Student: The target is 23S rRNA (pseudouridine1915-N3)-methyltransferase from Clostridiaceae: MNQNFEVRIIAVGKLKESYLREAEDKLSTLLRKKVKLTLWEVPDEKTKEGASEKEIEKVKTLEGKKMLKHFLPSGKIVAMDLRGKKLKSGEFKRMIKKFSEEETAVQFVIGGSLGLSEEILSMAHQKISFGEMTYPHQLFRIMLLEELVKIEDRV

The starting nanobody, numbered sequentially along its chain, is: QVQLVESGGGLVQAGGSLRLSCAASERISSNDAMGWFRQAPGKEREFVAAISWGDGSTDYADSVKGRFTISRDNNKNTISLQMNSLKPEDTAVYYCAAWRTGTDVSDADDIDHWGQGTQVTVSS

A model of the two together, with the target as the first chain:
């Protein structure tokens, strides 16, 4: 990876805890030594407790619309989704290194607590998961940054 | 909440210079940018200059390139706008802004935080 390769992260919602915001900043600073990093945070939509399936889909759709305006015109789109392919760190590293050789950018999309809209998922070139456990959506951003920072040139 | 406070506005003759400053109340993340917009009477607010907090890269509106210089002081969460060769057309209220992005200019609707503004008046 190099400074001519862009990593774009488009995430729904704010990090509520200061320690998460500090972690995001530290990991982003480390990653910017290797690549051009752009992080877009779009507002989440409020969801009522006990929301219907229809209300949930509306929220995901509205969040997806906000994400769309931050997409790059080219580059791979990778969706963070529980039903996505479970990758080990080595597999993730190889995927990203391949993208950096073939593309000018890779774009990661992370939905809010309800997940990503079908429109966003249909645009993804890859869908990946950090495993079978259900994590708070805010942690996915931190886990993604950590995995990207771990990618070293001596593979 | 981030609060942005501008200073350094005033009255200056055409051809003169002014330096604007903007201080943020909280630490600016490496994932944020800060910059300046301006609004002349009867016109829409327009982009002037931006600086990325992550890599320090800058961007300028075509109308100010070569005359204005944006800079930052990470230790004080402060940006400055050095405005040289001022023209009457530069007369406006100048607003400091902060948003989550690189050096790409966002339109005003994507801006997370605005300052109160400082008046710059360039007399002929």
């Amino acid at each position: 990876m190099n400074q001519n390769f862009e990593v774009r992260i488009i995430a729904v919602g704010k990090l509520k805890e200061s320690y998460l915001r500090e972690a995001e900043d530290k990991l982003s600073t480390l990653l910017r030594k290797k690549v051009k990093l752009t992080l877009w945070e779009v507002p989440d939509e409020k969801t009522k407790e006990g929301a219907s399936e229809k209300e949930i889909e509306k929220v995901k759709t509205l969040e997806g619309k906000k994400m769309l305006k931050h997409f790059l015109p080219s580059g791979k789109i990778v969706a963070m989704d529980l039903r996505g392919k479970k990758l080990k760190s080595g597999e993730f590293k190889r995927m990203i290194k391949k993208f950096s050789e073939e593309e000018t950018a890779v774009q990661f999309v992370i939905g809010g607590s309800l997940g990503l809209s079908e429109e966003i998922l249909s645009m993804a070139h890859q869908k990946i998961s950090f495993g079978e456990m259900t994590y708070p959506h805010q942690l996915f951003r931190i886990m993604l940054l950590e995995e990207l920072v771990k990618i070293e040139d001596r593979v | 909440q981030v609060q942005l406070v501008e200073s350094g506005g005033g009255l200056v003759q055409a051809g003169g210079s002014l330096r604007l400053s903007c201080a943020a109340s909280e630490r600016i993340s490496s994932n944020d940018a800060m910059g300046w917009f301006r609004q002349a009477p009867g016109k829409e607010r327009e982009f002037v200059a931006a600086i990325s907090w992550g890599d320090g890269s800058t961007d300028y509106a075509d109308s100010v390139k070569g005359r204005f210089t944006i800079s930052r002081d990470n230790n004080k969460n402060t940006i400055s706008l050095q405005m040289n060769s001022l023209k009457p057309e530069d007369t406006a209220v100048y607003y400091c802004a902060a948003w989550r992005t690189g050096t790409d200019v966002s339109d005003a609707d994507d801006i997370d935080h605005w300052g109160q503004g400082t008046q710059v008046t360039v007399s002929s």

Tutor: Every structure and binding verdict here comes from prediction, not measurement.

Student: Is S29Y+S30R+R100V likely to hurt the interaction?

Tutor: Yes, it is predicted to hurt badly. Binder Ser30 in CDR1 originally hydrogen-bonds to target Asp25 and Arg32, and binder Arg100 in CDR3 forms salt bridges with target Glu24 and Glu41. Valine cannot keep those bridges, and arginine at 30 may repel target Arg32, but the variant has no reliable pose to confirm this.

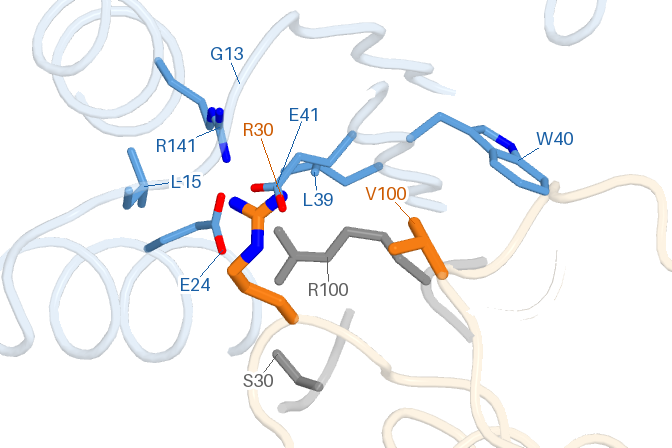
S30R and R100V on the earlier pose near target Glu24 and Glu41, with old side chains gray, new ones orange and target residues blue. The close-ups each come from a single predicted structure, whose polar contacts are dashed; the description keeps to bonds found in a majority of the models.

Student: What is the expected effect of R27T+G54L+G102A?

Tutor: Essentially none is expected, so the starting design stays. Binder position 27 loses its salt bridge to target Asp25, binder Ala102 rests against target Trp40, and binder Leu54 only grazes the surface. The pose shifts and trades several hydrogen bonds, so gains and losses may cancel.

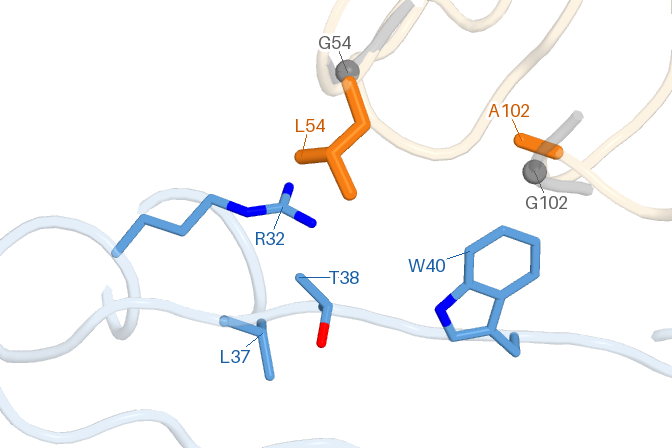
G54L and G102A near target Arg32 and Trp40, with the old binder overlaid on the new pose.

Student: Does S30L+D32F+R100H gain or lose affinity?

Tutor: It gains a great deal of predicted affinity and becomes the best design so far. Binder Leu30 trades hydrogen bonds for packing against target Arg32. Binder Phe32 lies against target Arg21, where aspartate had no steady contact. Binder His100 gives up the salt bridges but hydrogen-bonds to target Glu24 and nestles against target Arg21, Leu39 and Glu41.

In the shifted pose, binder Thr101 and Thr103 pair backbone to backbone with target Glu41, while binder Asp104 loses its bridge to target Arg8. Arginines offer broad surfaces for nonpolar packing, which may explain the gain, though no single substitution can take the credit.

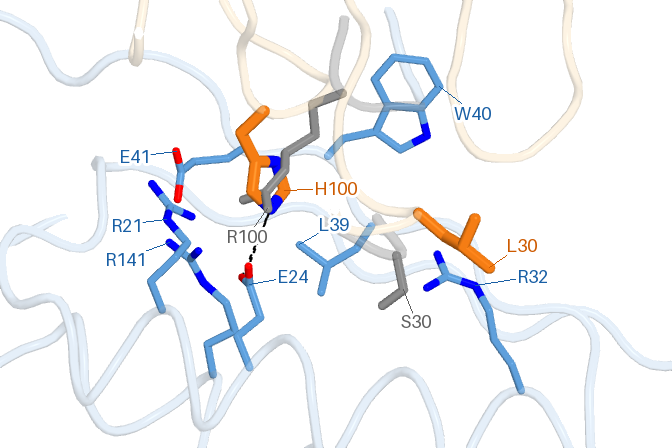
R100H and S30L with target Arg21, Glu24, Arg32 and Glu41.

Student: What happens to binding if I add I111V?

Tutor: Predicted binding decreases sharply, and no dependable pose remains. Binder Ile111 in CDR3 has no steady target contact, so the contacts don't explain this.

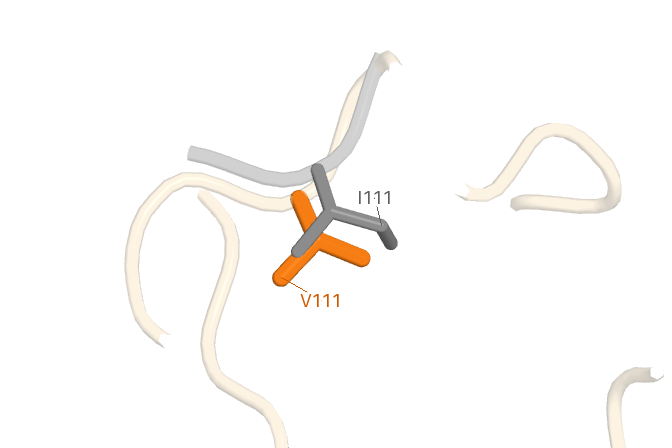
I111V, with no target residue close enough to draw.

Student: Rate S29D+L30R+F32T: helps, hurts, or neutral?

Tutor: Hurts severely in the prediction, leaving no trustworthy pose. Binder Ser29 hydrogen-bonds to target Asp25, and binder Leu30 touches target Arg32, so both replacements probably bring like charges together. Threonine also offers target Arg21 less surface than phenylalanine does.

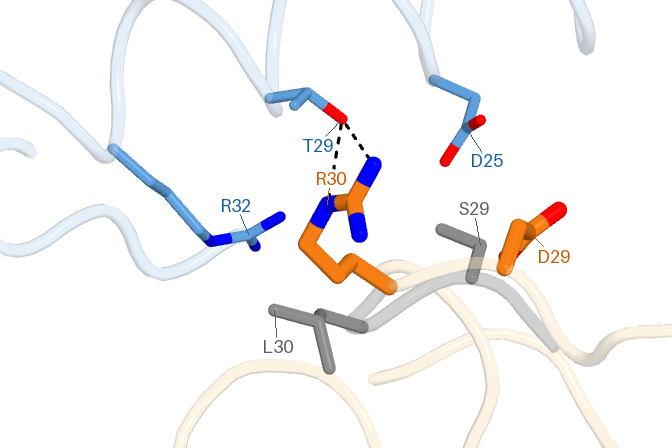
L30R and S29D with target Asp25, Thr29 and Arg32.

Student: Is T101Q likely to hurt?

Tutor: No, it is predicted to help, and it is carried forward. This CDR3 position loses a hydrogen bond to the backbone of target Leu39, but keeps its packing on target Trp40 and its backbone pairing with target Glu41. The longer glutamine may cover the tryptophan better, though no new contact explains the gain.

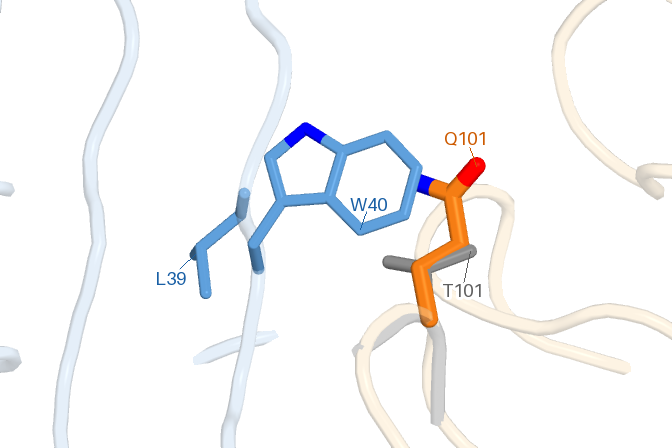
T101Q with target Leu39 and Trp40.

Student: What should I expect from G54L+D109N+D110Q?

Tutor: It is expected to enhance binding, and all three are kept. Binder Leu54 gives CDR2 a hold on target Arg32. Binder Gln110 retains its backbone's hydrogen bond to target Lys14 and adds packing against target Pro43, while binder position 109 still has no steady contact. The added packing plausibly helps, but the contributions cannot be separated.

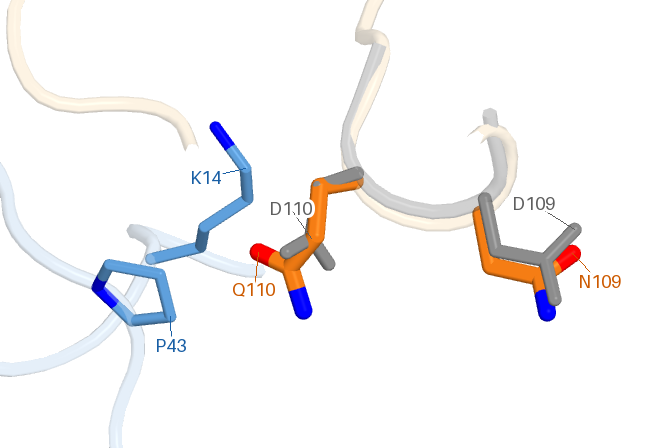
D110Q and D109N with target Lys14 and Pro43.

Student: Does F32Y+L54D+T103Y gain or lose against the best design so far?

Tutor: It loses much of its predicted affinity. Binder Tyr103 spreads over target Lys14 and Glu41 through Pro43, but binder Tyr32 and Asp54 only brush target Arg21 and Arg32, respectively. Target Arg21 also loses its packing with binder His100 and its salt bridge with binder Asp112. Loosening both arginines probably outweighs the new contacts.

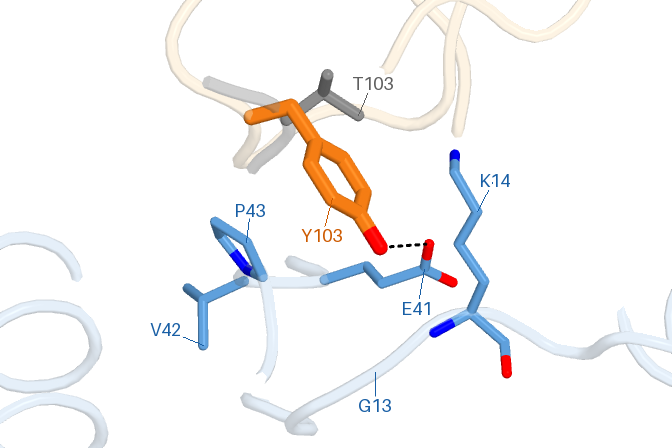
T103Y with target Lys14, Glu41, Val42 and Pro43.

Student: What happens with H100N+Q101F+Q110E?

Tutor: Modelled binding falls steeply, with no settled pose. Asparagine may be too small to replace binder His100 between target Arg21 and Glu41, although the substitutions beside target Trp40 and Pro43 could also be responsible.

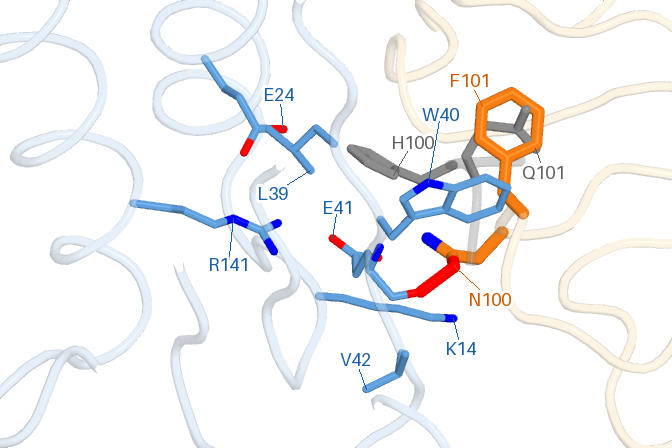
H100N and Q101F with target Glu24, Trp40 and Glu41.

Student: How would you rate L30A+H100T+Q101E?

Tutor: It hurts predicted binding greatly, and the pose is uncertain. Shrinking binder Leu30 and His100 probably removes packing on target Arg32 and Arg21, while binder Glu101 would bring negative charge near target Glu41.

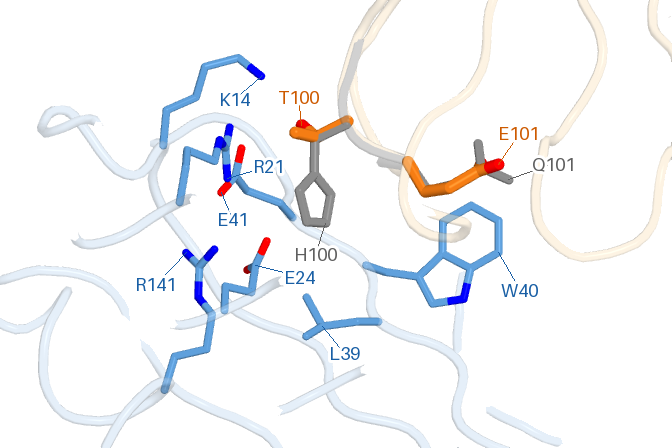
H100T and Q101E on the earlier pose near target Arg21, Trp40 and Glu41.

Student: Would R27K+F32Y+H100Q hurt the interaction?

Tutor: Yes, a large loss is predicted, without a credible pose. Lysine keeps the charge that pairs with target Asp25, so suspicion falls more on replacing binder Phe32 and His100, the rings against target Arg21.

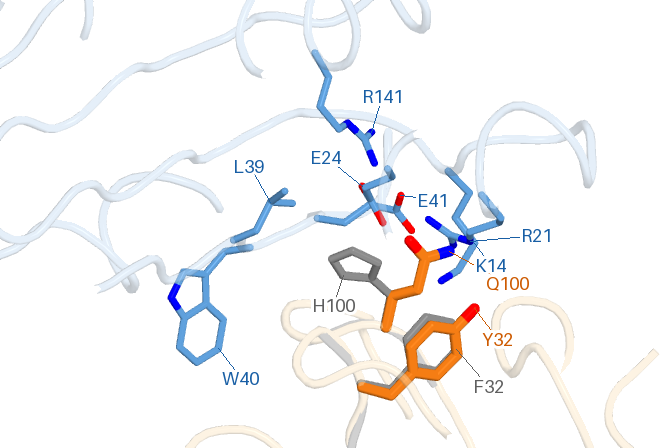
H100Q and F32Y on the earlier pose near target Arg21, Glu24 and Glu41.

Student: What is the expected effect of T103E?

Tutor: It is expected to diminish binding greatly. Binder position 103 loses its hydrogen bond to target Lys14 and its backbone pairing with target Glu41. The pose shifts, and binder Phe32, His100 and Asp112 all let go of target Arg21. A longer, acidic side chain may fit poorly beside target Glu41.

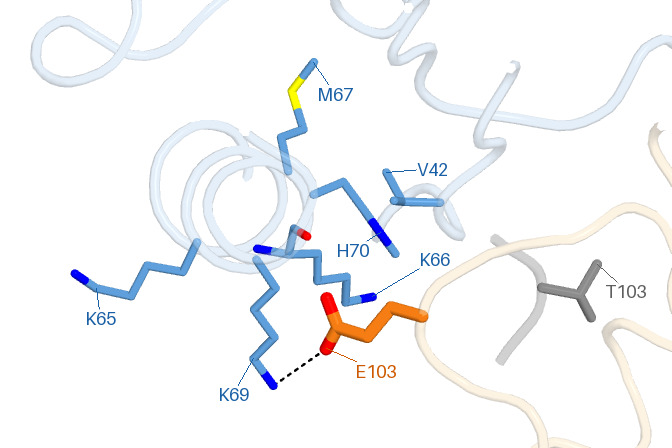
T103E near target Val42, Lys66 and His70, with the old binder overlaid on the new pose.

Student: Does L30F gain or lose affinity?

Tutor: It loses heavily in the prediction, and no reliable pose emerges. Binder Leu30 sits against target Arg32, where a rigid ring may be too bulky. Being hydrophobic is apparently not enough.

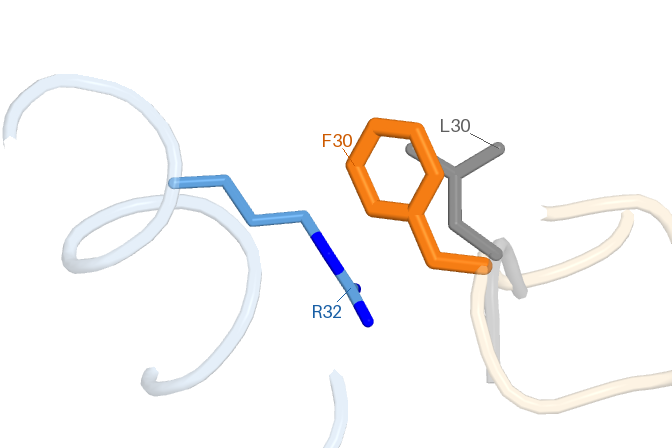
L30F on the earlier pose beside target Arg32.

Student: What happens if I introduce H100Q+D104F+D112W?

Tutor: Computed binding drops sharply, leaving the pose unresolved. Binder Asp104 only skims target Pro43, so the likelier causes are losing the ring of binder His100 and the salt bridges from binder Asp112 to target Lys14 and Arg21.

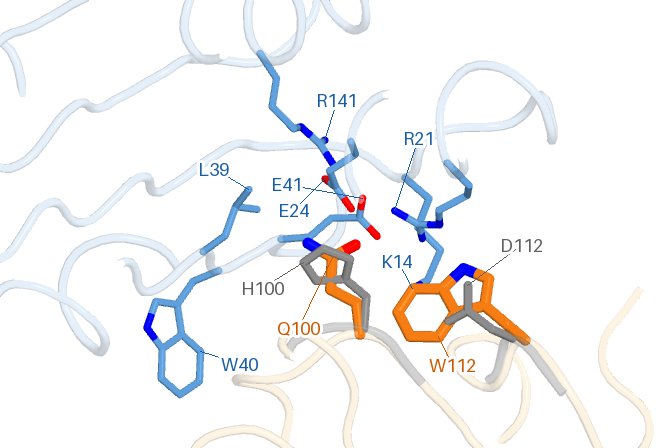
H100Q and D112W on the earlier pose near target Lys14, Arg21 and Glu24.

Student: Is H100Y helpful, harmful or neutral?

Tutor: Harmful, by prediction. Binder Tyr100 keeps histidine's partners, including the hydrogen bond to target Glu24. However, binder Asn31 loses its bond to target Ser28, and binder Phe32 leaves target Arg21, suggesting that the larger ring unsettles CDR1.

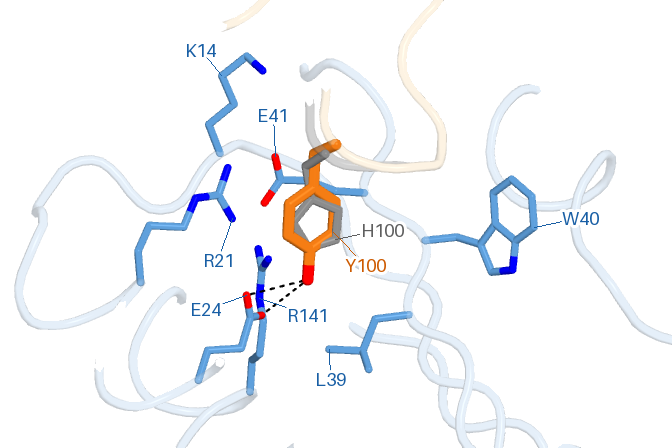
H100Y with target Arg21, Glu24, Leu39 and Glu41.

Student: Is S29I+G102R+D112S likely to hurt?

Tutor: Yes, predicted binding is far weaker, with no convincing pose. Isoleucine lacks the hydroxyl that binder Ser29 offers target Asp25, and serine at 112 cannot form salt bridges with target Lys14 and Arg21. Binder Arg102 also adds bulk near target Trp40.

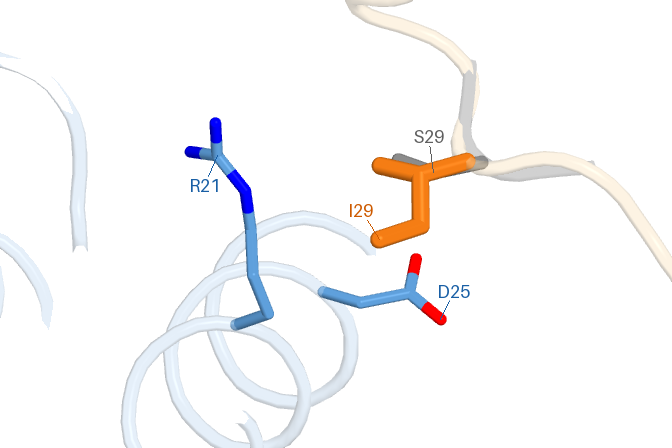
S29I on the earlier pose near target Arg21 and Asp25.

Student: What is expected of G102R alone?

Tutor: It is expected to diminish binding severely, again without a dependable pose. Binder Gly102 lightly touches target Trp40 through Pro43 and His70, between the binder residues that pair with target Glu41. There is probably no room for arginine.

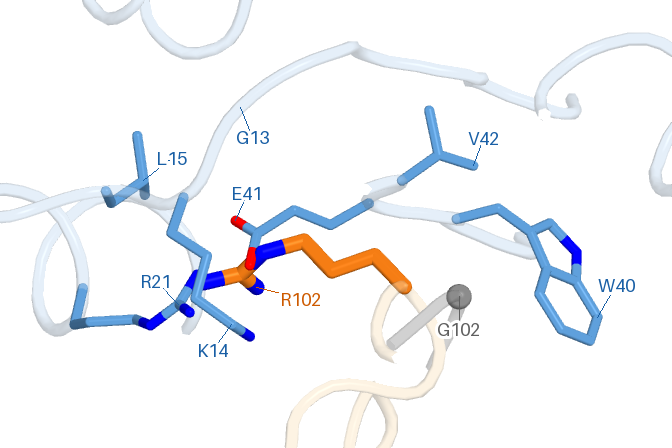
G102R on the earlier pose near target Trp40, Glu41 and Val42.

Student: Does N31Q gain or lose affinity?

Tutor: It loses a great deal of predicted affinity, and its placement is uncertain. Binder Asn31 hydrogen-bonds to target Ser28 and Arg32. Glutamine carries the same amide one carbon farther out, so these bonds probably depend on reach.

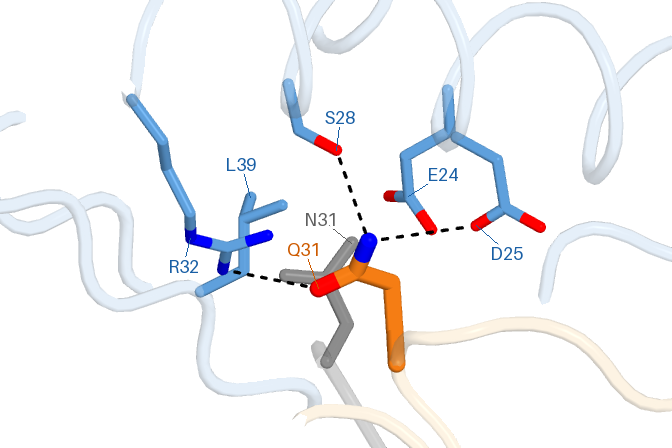
N31Q with target Asp25, Ser28 and Arg32.

Student: Which design is best overall?

Tutor: The one carrying S30L+D32F+G54L+R100H+T101Q+D109N+D110Q, which is predicted to bind far better than the start, with a confidently modelled interface: QVQLVESGGGLVQAGGSLRLSCAASERISLNFAMGWFRQAPGKEREFVAAISWLDGSTDYADSVKGRFTISRDNNKNTISLQMNSLKPEDTAVYYCAAWHQGTDVSDANQIDHWGQGTQVTVSS

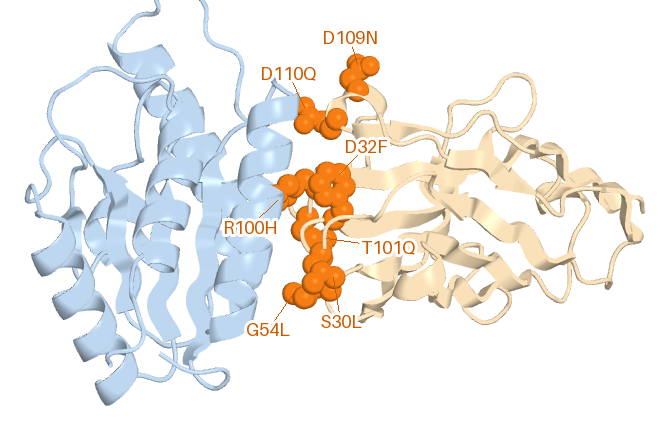
The final complex, with the target pale blue, the binder pale orange and the substituted side chains as orange spheres.

Student: What does this target want from a binder?

Tutor: The predictions favor packing against its arginines, with binder Leu30 and Leu54 on target Arg32, and binder Phe32 and His100 on target Arg21. Histidine, which also bonds to target Glu24, outperforms the larger tyrosine. In CDR3, they favor Gln101 against target Trp40, Gln110 against target Pro43, and backbone pairing of binder Gln101 and Thr103 with target Glu41, with a tiny glycine between them.

Polar partners complete the interface: binder Arg27 and Ser29 for target Asp25, a short amide at binder 31 for target Ser28 and Arg32, and binder Asp112 for target Lys14 and Arg21. The predictions disfavor extra bulk at binder 30, 31, 100 and 102, glutamate at 103, and even trimming binder Ile111 to valine.